# Fitting a helical minibinder to TsaB

How can a small protein cover a surface that mixes oily side chains, an exposed tryptophan and charged groups? Nonpolar atoms favor close packing, while polar atoms need new partners when they lose contact with water. This is the problem posed by TsaB, the dimerization subunit of the tRNA threonylcarbamoyltransferase complex, from Candidatus Berkelbacteria.

Target sequence: MLLIIDTTNRECKVAIDDGHKIESEKWQWKGDTGTEVLKNIEKLLKKNQKALKDLKVILVNCGPGSFTGVRVGVTVANALGWSLDIPVIGYRDGELGKVLKKISKKRPTKFSSIALPYYRK

Starting binder, 65 residues: MSKEEEANDIAKLLVLIAKRIKPNASKKESASQLGKLFDAAVPDKKLSSEERKIYAEKFLYLLSQ

A model of the two together, with the target as the first chain:
Amino acid sequence: MLLIIDTTNRECKVAIDDGHKIESEKWQWKGDTGTEVLKNIEKLLKKNQKALKDLKVILVNCGPGSFTGVRVGVTVANALGWSLDIPVIGYRDGELGKVLKKISKKRPTKFSSIALPYYRK
Amino acid sequence: MSKEEEANDIAKLLVLIAKRIKPNASKKESASQLGKLFDAAVPDKKLSSEERKIYAEKFLYLLSQ
């Protein structure tokens, strides 16, 4: 199951894709700490009868976007990926479809690299 | 929010997630890895060795709470 994190804009979104359907949670950024991102991930998983241990890959929008929003999203993704020993794959804003196509051909299985925020532009 | 307040929030967030998922991991090993994740979240400017030491000690402290 994939987790997708996008906190780069005022409307924040997290989503899961289990290969059959995509479910998401959205909320408005109000100077959130990463605890709001984590709360929404856990809410999404619980509503779908899933747990953090069911995650196999984390995708995170690395920007460009809000400095604070990008930083928080990347931090949550990397912390979850390291803690769960699963891959974290950063993508540039607008390139989610491209990265999804790439991983459908060859998916990494372990945490090996840290996603980095893109602050330029 | 100041840059120091944002850095503290990031450090606390890293510890929160690590404790929730890896509660039995070595605190010393966790603090080292969390330092690397923290460094990735800051601006492209590299932290000084003194700044890294301060945050490494902060991670050990927070992990012990």

All structures and binding outcomes here come from computation, not measurement. Each round makes substitutions in the binder and is compared with the best design so far; only improvements carry forward.

## The binding faces of the helices

Round 1 changes Glu6 to Leu, Leu13 to Ile and Leu34 to His. Glu6 forms a salt bridge with target Arg71, Leu13 touches target Gly34, Thr75 and Val76, and Leu34 meets target Trp82. What consequence is predicted for binding?

Result: Binding becomes much weaker in the model. No reliable complex emerges, so blaming the lost charge pair is only a guess.

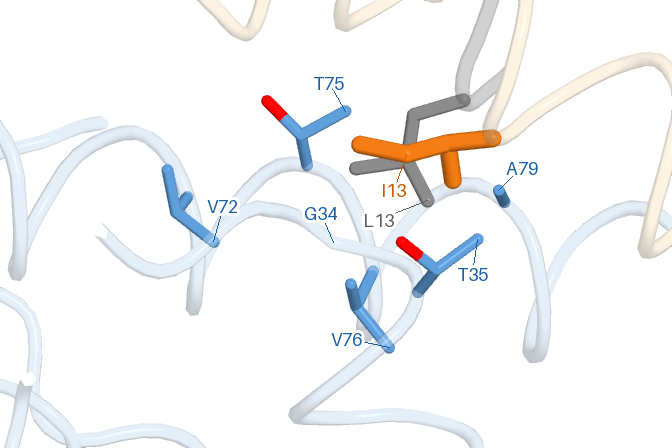
Leu13 to Ile near target Gly34, Thr75 and Val76, with the old side chain gray, the new one orange and target residues blue. In every panel, a dashed line is a polar contact in that particular model; the description keeps to bonds found in a majority of the models.

Round 2 changes Glu6 to Met, Ala40 to Glu and Val42 to Asp. Glu6 pairs with target Arg71, Ala40 grazes the target's Ile114 loop, and Val42 has no steady partner. Does this variant weaken or strengthen the association?

Result: It greatly weakens the predicted association, leaving the binder's placement uncertain. Acid beside a nonpolar loop may compound the missing salt bridge.

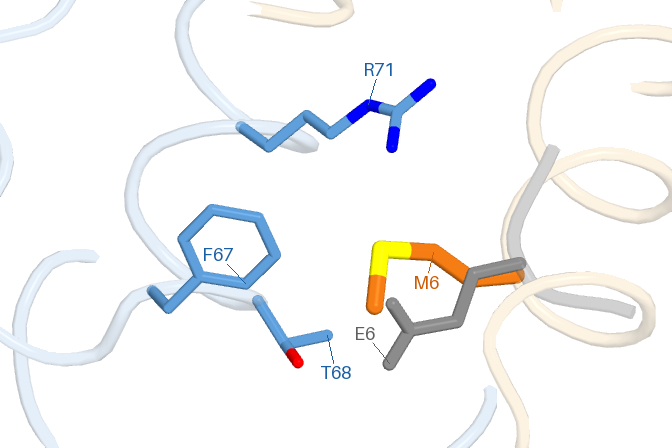
Glu6 to Met near target Phe67, Thr68 and Arg71.

Round 3 changes Asp9 to Ser, Leu37 to Ala and Ala40 to Gly. Leu37 rests against target Asn78 and Ile114; the others only brush the target. Is this binder stickier?

Result: No, it is predicted to be far less sticky, with no dependable fit. Alanine offers less packing surface, and glycine may loosen the helix.

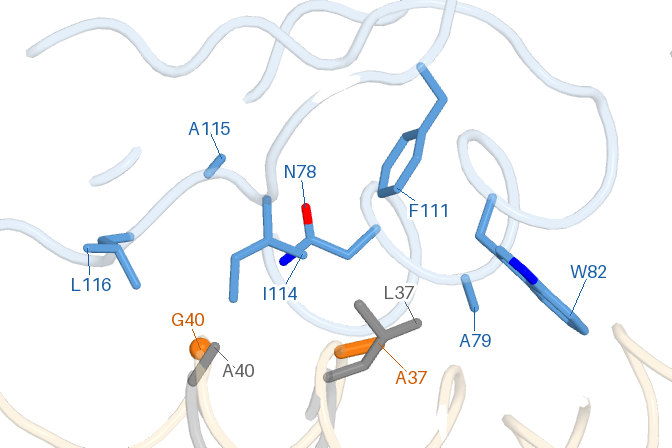
Leu37 to Ala and Ala40 to Gly near target Asn78 and Ile114.

## Around target Trp82, Ser83 and Leu84

Round 4 changes Leu14 to Met, Ile21 to Val and Lys22 to Gly. Leu14 touches target Thr75, Ile21 meets target Leu52, Ser83 and Leu84, and Lys22 lies against target Trp82 and Ser83. Does this strengthen or weaken the complex?

Result: It weakens the modelled complex sharply. Without a trustworthy structure, the cause stays open.

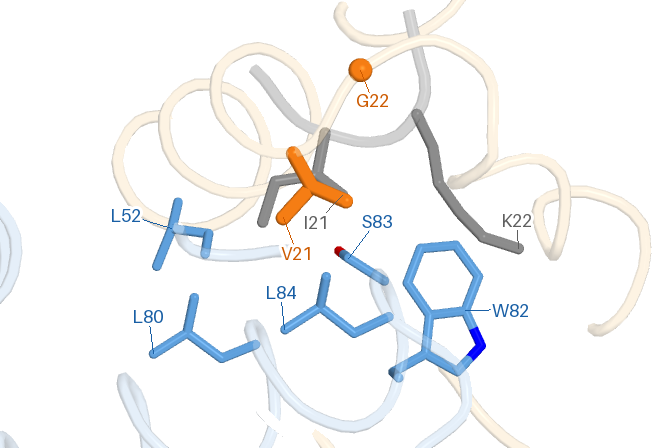
Ile21 to Val and Lys22 to Gly near target Trp82, Ser83 and Leu84.

Round 5 changes Ile17 to Lys, Ile21 to Val and Lys36 to Arg. Ile17 covers target Val76, Ala79 and Leu80, a turn from binder Ile21, while Lys36 skims target Ile114. What would you expect for binding?

Result: Probably much weaker binding. The model settles on no clear arrangement, plausibly because burying lysine's charge in a nonpolar patch is costly.

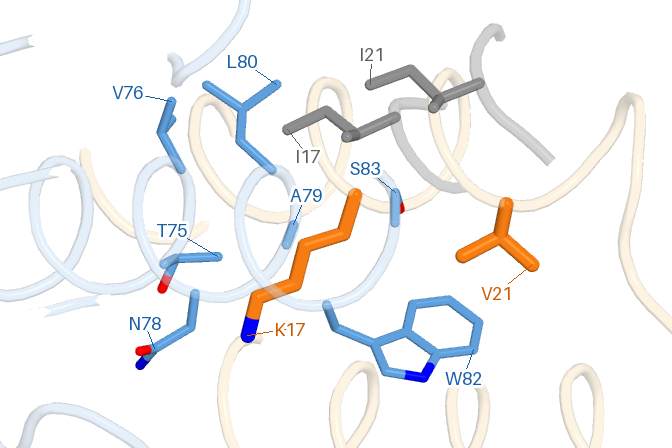
Ile21 to Val and Ile17 to Lys, overlaid on the earlier design's pose, near target Val76, Ala79 and Leu80.

Round 6 changes Ala18 to Val, Ile21 to Val and Lys45 to Met. Ala18 grazes target Trp82 and Ser83, Ile21 reaches target Leu52, Ser83 and Leu84, and Lys45 lacks a steady contact. What follows for binding?

Result: Predicted binding becomes much stronger, and all three substitutions carry forward. Val18 packs against target Trp82 and Met45 against target Arg71, which also gains a salt bridge from binder Asp44. These gains may outweigh Val21 losing target Leu52 and binder Leu34 leaving the tryptophan.

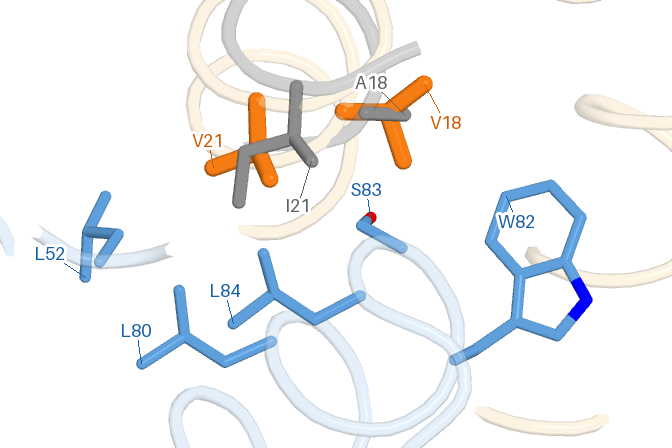
Ile21 to Val and Ala18 to Val near target Trp82, Ser83 and Leu84.

## From target Gly34 across to Trp82

Round 7 changes Leu13 to Glu, Ile17 to Val and Gln33 to Asn. Leu13 and Ile17 share target Val76, and Gln33 touches target Trp82. Does the association weaken or strengthen?

Result: The computed association weakens greatly. Glu13 hydrogen-bonds to the backbone of target Gly34, and Asn33 to target Trp82, but neither Glu13 nor Val17 covers target Val76. The polar bonds apparently cannot repay the lost packing.

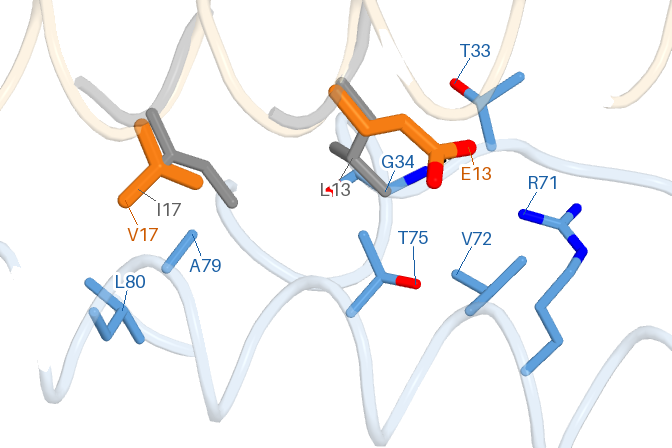
Leu13 to Glu and Ile17 to Val near target Gly34, Thr75 and Ala79.

Round 8 changes Leu13 to Gln, Lys22 to Phe and Leu37 to Gln. The leucines lie along the target helix bearing Thr75 and Ala79, and Lys22 meets target Trp82 and Ser83. Does the binder become stickier?

Result: No, far less sticky by prediction. Phe22 keeps the lysine's partners, Gln13 loses target Thr75, and Gln37 hydrogen-bonds to the backbone of target Asn78 and Ala79. Stripping water from these amides probably costs more than it returns.

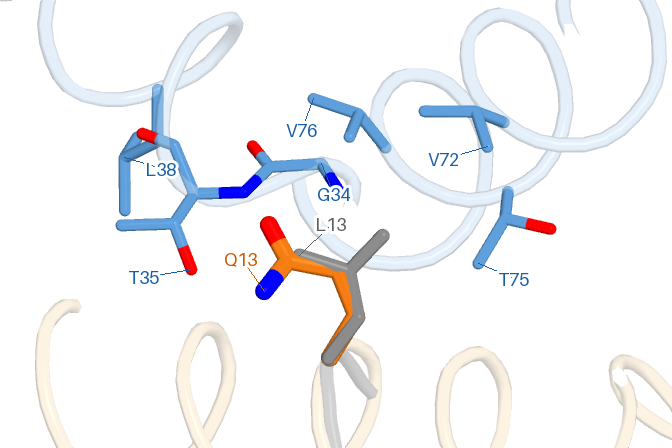
Leu13 to Gln near target Gly34, Thr75 and Val76.

Round 9 changes Ser30 to Asn, Gln33 to Gly and Met45 to Phe. The first two touch target Trp82, and Met45 touches target Arg71. Is the complex strengthened or weakened?

Result: The predicted complex is weakened. Asn30 and Phe45 keep those partners, but Gly33 hardly reaches the tryptophan and binder Lys22 loses it. Poorer coverage of the ring may be responsible.

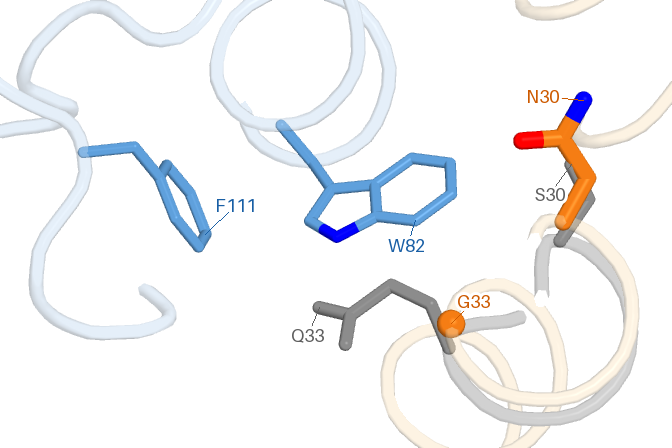
Gln33 to Gly and Ser30 to Asn near target Trp82 and Phe111.

## Along target Arg71 and Thr75

Round 10 changes Ile10 to Tyr, Gln33 to Met and Ala40 to Val. Ile10 sits on target Arg71, Val72 and Thr75, Gln33 on target Trp82, and Ala40 beside the target's Ile114 loop. What do you expect?

Result: Binding is expected to weaken greatly. Tyr10 and Met33 keep their partners and Val40 engages the loop, yet binder Glu6 loses its hydrogen bond to target Thr68, and binder Leu13 leaves target Val76. Added bulk may displace neighbors.

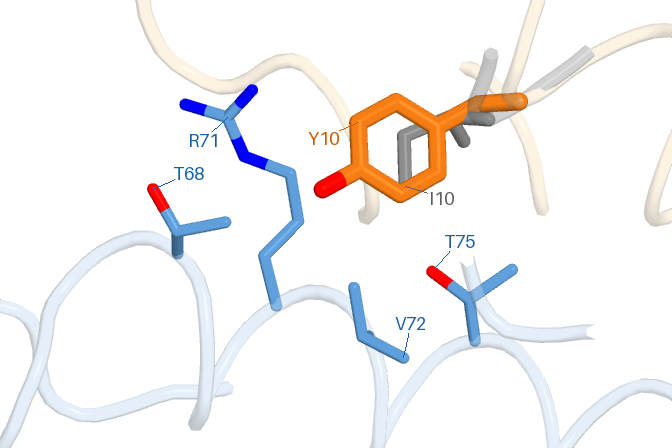
Ile10 to Tyr near target Arg71, Val72 and Thr75.

Round 11 changes Leu13 to Asp, Arg20 to Lys and Leu37 to Val. Leu13 covers target Thr75 and Val76, Arg20 pairs with target Glu42, and Leu37 meets target Asn78, Ala79 and Ile114. What is the consequence for binding?

Result: Modelled binding becomes weaker. Lys20 preserves the salt bridge, but Val37 loses target Ala79, and Asp13 leaves target Thr75 and Val76 to bond with the backbone of target Gly34 and Thr35. Lost nonpolar contact again seems costly.

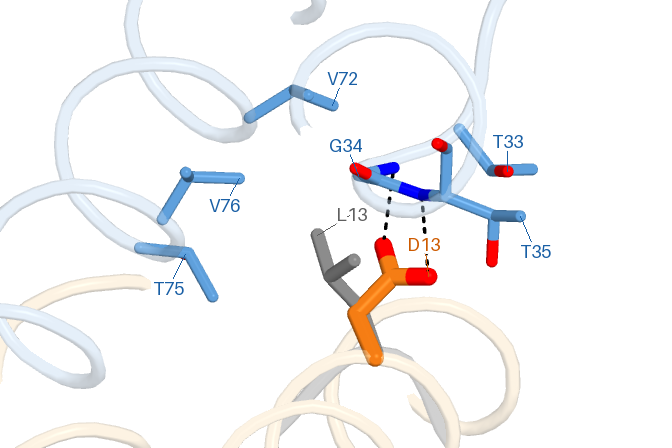
Leu13 to Asp near target Thr33, Gly34 and Thr35.

Round 12 changes Ile10 to Pro, Leu14 to Ile and Pro43 to Asn. Ile10 and Leu14 share target Thr75, while Pro43 touches target Tyr119. Does this variant associate more weakly or more strongly?

Result: More weakly, the model predicts. Ile14 holds its contact, but Pro10 and Asn43 largely disengage, and binder Glu6 loses its salt bridge. Proline, lacking a backbone amide hydrogen, may distort the first helix.

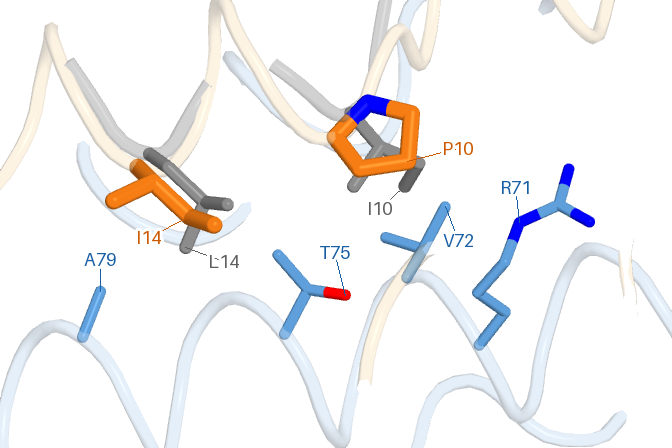
Ile10 to Pro and Leu14 to Ile near target Arg71 and Thr75.

## The second helix and the end of the first

Round 13 changes Asp9 to Asn, Ala40 to Ile and Ala41 to Gln. Asp9 and Ala40 make glancing contacts, while Ala41's backbone hydrogen-bonds to target Arg71 and Tyr119. Is the binder stickier?

Result: No, it is predicted to be less sticky. Asn9 meets target Thr33, Ile40 meets target Ile114, and Gln41 adds a hydrogen bond to target Thr75. Binder Leu37 loses target Ala79, but the contacts offer no clear explanation.

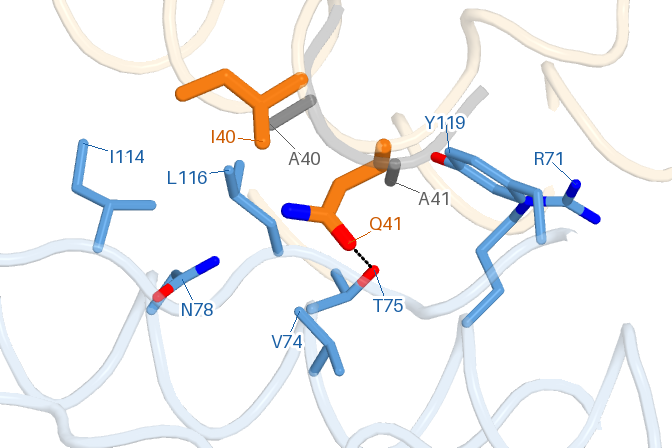
Ala41 to Gln and Ala40 to Ile near target Arg71, Thr75 and Ile114.

Round 14 changes Asp9 to Asn, Gln33 to Ile and Leu37 to Ile. Asp9 grazes target Thr33, Gln33 touches target Trp82, and Leu37 meets target Asn78, Ala79 and Ile114. Does this strengthen or weaken the complex?

Result: It strengthens the predicted complex, and all three are kept. Ile33 and binder Glu29 rest against target Trp82, although Asn9 has no steady partner and Ile37 loses target Ala79. A more nonpolar neighbor may suit the ring, though no substitution is tested alone.

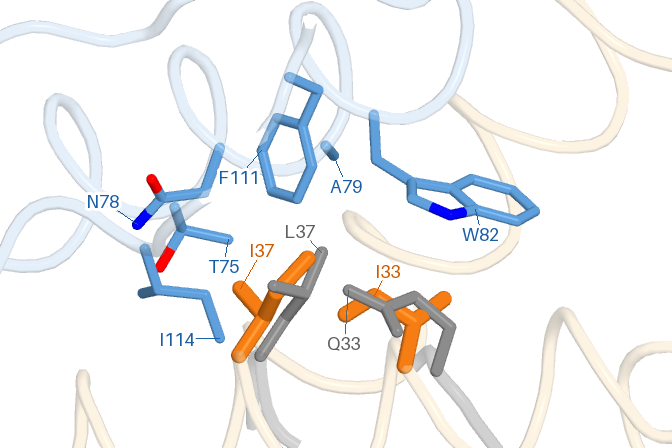
Leu37 to Ile and Gln33 to Ile near target Asn78, Trp82 and Ile114.

Round 15 changes Leu13 to Gly, Val21 to Leu and Asp44 to Leu. Leu13 covers target Gly34, Thr75 and Val76, Val21 meets target Ser83 and Leu84, and Asp44 pairs with target Arg71. What would you expect here?

Result: Much weaker binding is expected. Leu21 reaches target Leu52, but Gly13 has no side chain to pack and Leu44 cannot form a salt bridge. Those losses probably dominate.

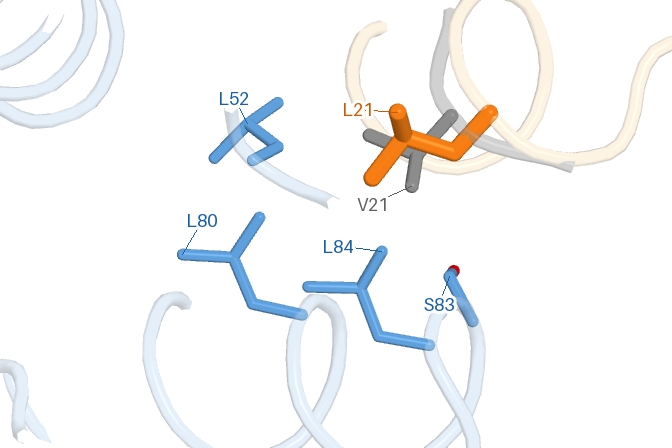
Val21 to Leu near target Leu52, Ser83 and Leu84.

Round 16 changes Ser30 to Ala, Asp39 to Asn and Pro43 to Ala. Ser30 touches target Trp82, Asp39 has no steady partner, and Pro43 touches target Tyr119. What happens to binding?

Result: Computed binding becomes stronger, and these substitutions carry forward. Ala30 stays on the tryptophan while Ala43 disengages; binder Ile33 gains target Phe111, and binder Asp44 gains target Phe67. Alanine's preference for helices may help seat the second helix.

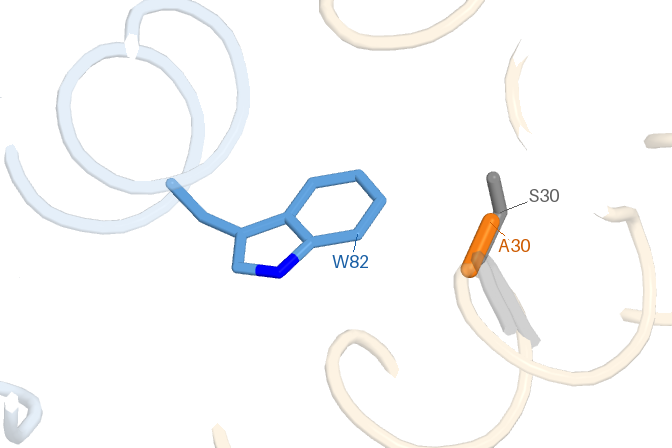
Ser30 to Ala beside target Trp82.

Round 17 changes Val21 to Leu, Glu29 to Ala and Ala41 to Phe. Val21 meets target Ser83 and Leu84, Glu29 now only brushes target Trp82, and Ala41's backbone bonds to target Arg71 and Tyr119. Does the association weaken or strengthen?

Result: It weakens greatly in the model. Leu21 adds target Leu52 and Ala29 changes little. Phe41 presses on target Arg71 and Val72 while binder Ile10 loses both, suggesting competition for space.

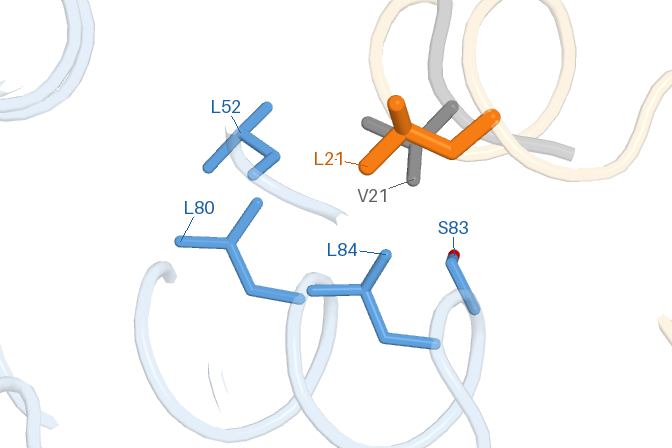
Val21 to Leu near target Leu52, Leu80 and Leu84.

Round 18 changes Ile17 to Leu, Val21 to Ala and Ala25 to Leu. Ile17 covers target Val76, Ala79 and Leu80, Val21 meets target Ser83 and Leu84, and Ala25, in a loop, touches target Trp82. Does this make the binder stickier?

Result: No, less sticky by prediction. Leu17 trades target Leu80 for Leu38, Ala21 scarcely reaches the surface, and Leu25 leaves the tryptophan. Thinner packing here is a likely cause.

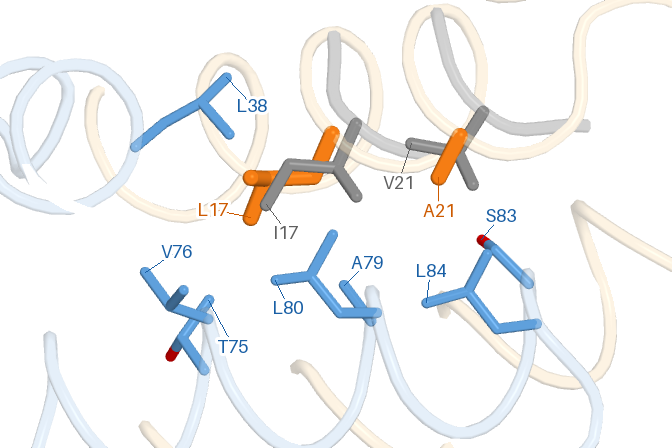
Ile17 to Leu and Val21 to Ala near target Leu38, Leu80 and Leu84.

## The whole interface

The best design overall comes from round 16 and includes the substitutions of rounds 6 and 14. Its predicted binding is far stronger than that of the starting binder.

Final sequence: MSKEEEANNIAKLLVLIVKRVKPNASKKEAASILGKIFNAAVADMKLSSEERKIYAEKFLYLLSQ

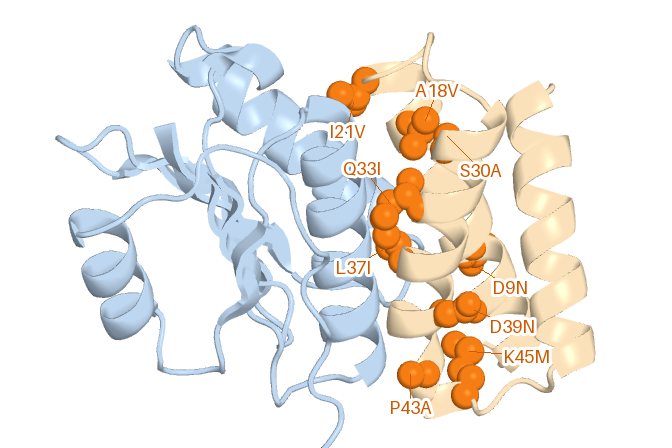
The final complex, with the target pale blue, the binder pale orange and side chains that differ from the start as orange spheres.

Because substitutions come in groups, preferences at single positions are inferences. The predictions favor an aliphatic stripe of binder Ile10, Leu13, Leu14, Ile17 and Val21 along the target helix from Arg71 to Leu84, with binder Ile37 alongside. They favor surrounding target Trp82 with binder Val18, Lys22, Ala25, Ala30 and Ile33, a mostly nonpolar set. Charges work as pairs: binder Glu6 and Asp44 meet target Arg71, against which binder Met45 packs, and binder Arg20 meets target Glu42.

The predictions also favor alanine at binder positions 40 and 41, the latter bonding through its backbone. They disfavor polar residues at binder positions 13, 17 and 37, glycine or proline within the contacting helices, and aromatic bulk at 10 or 41. On this surface, new hydrogen bonds appear to be a poor trade for well-fitted nonpolar packing.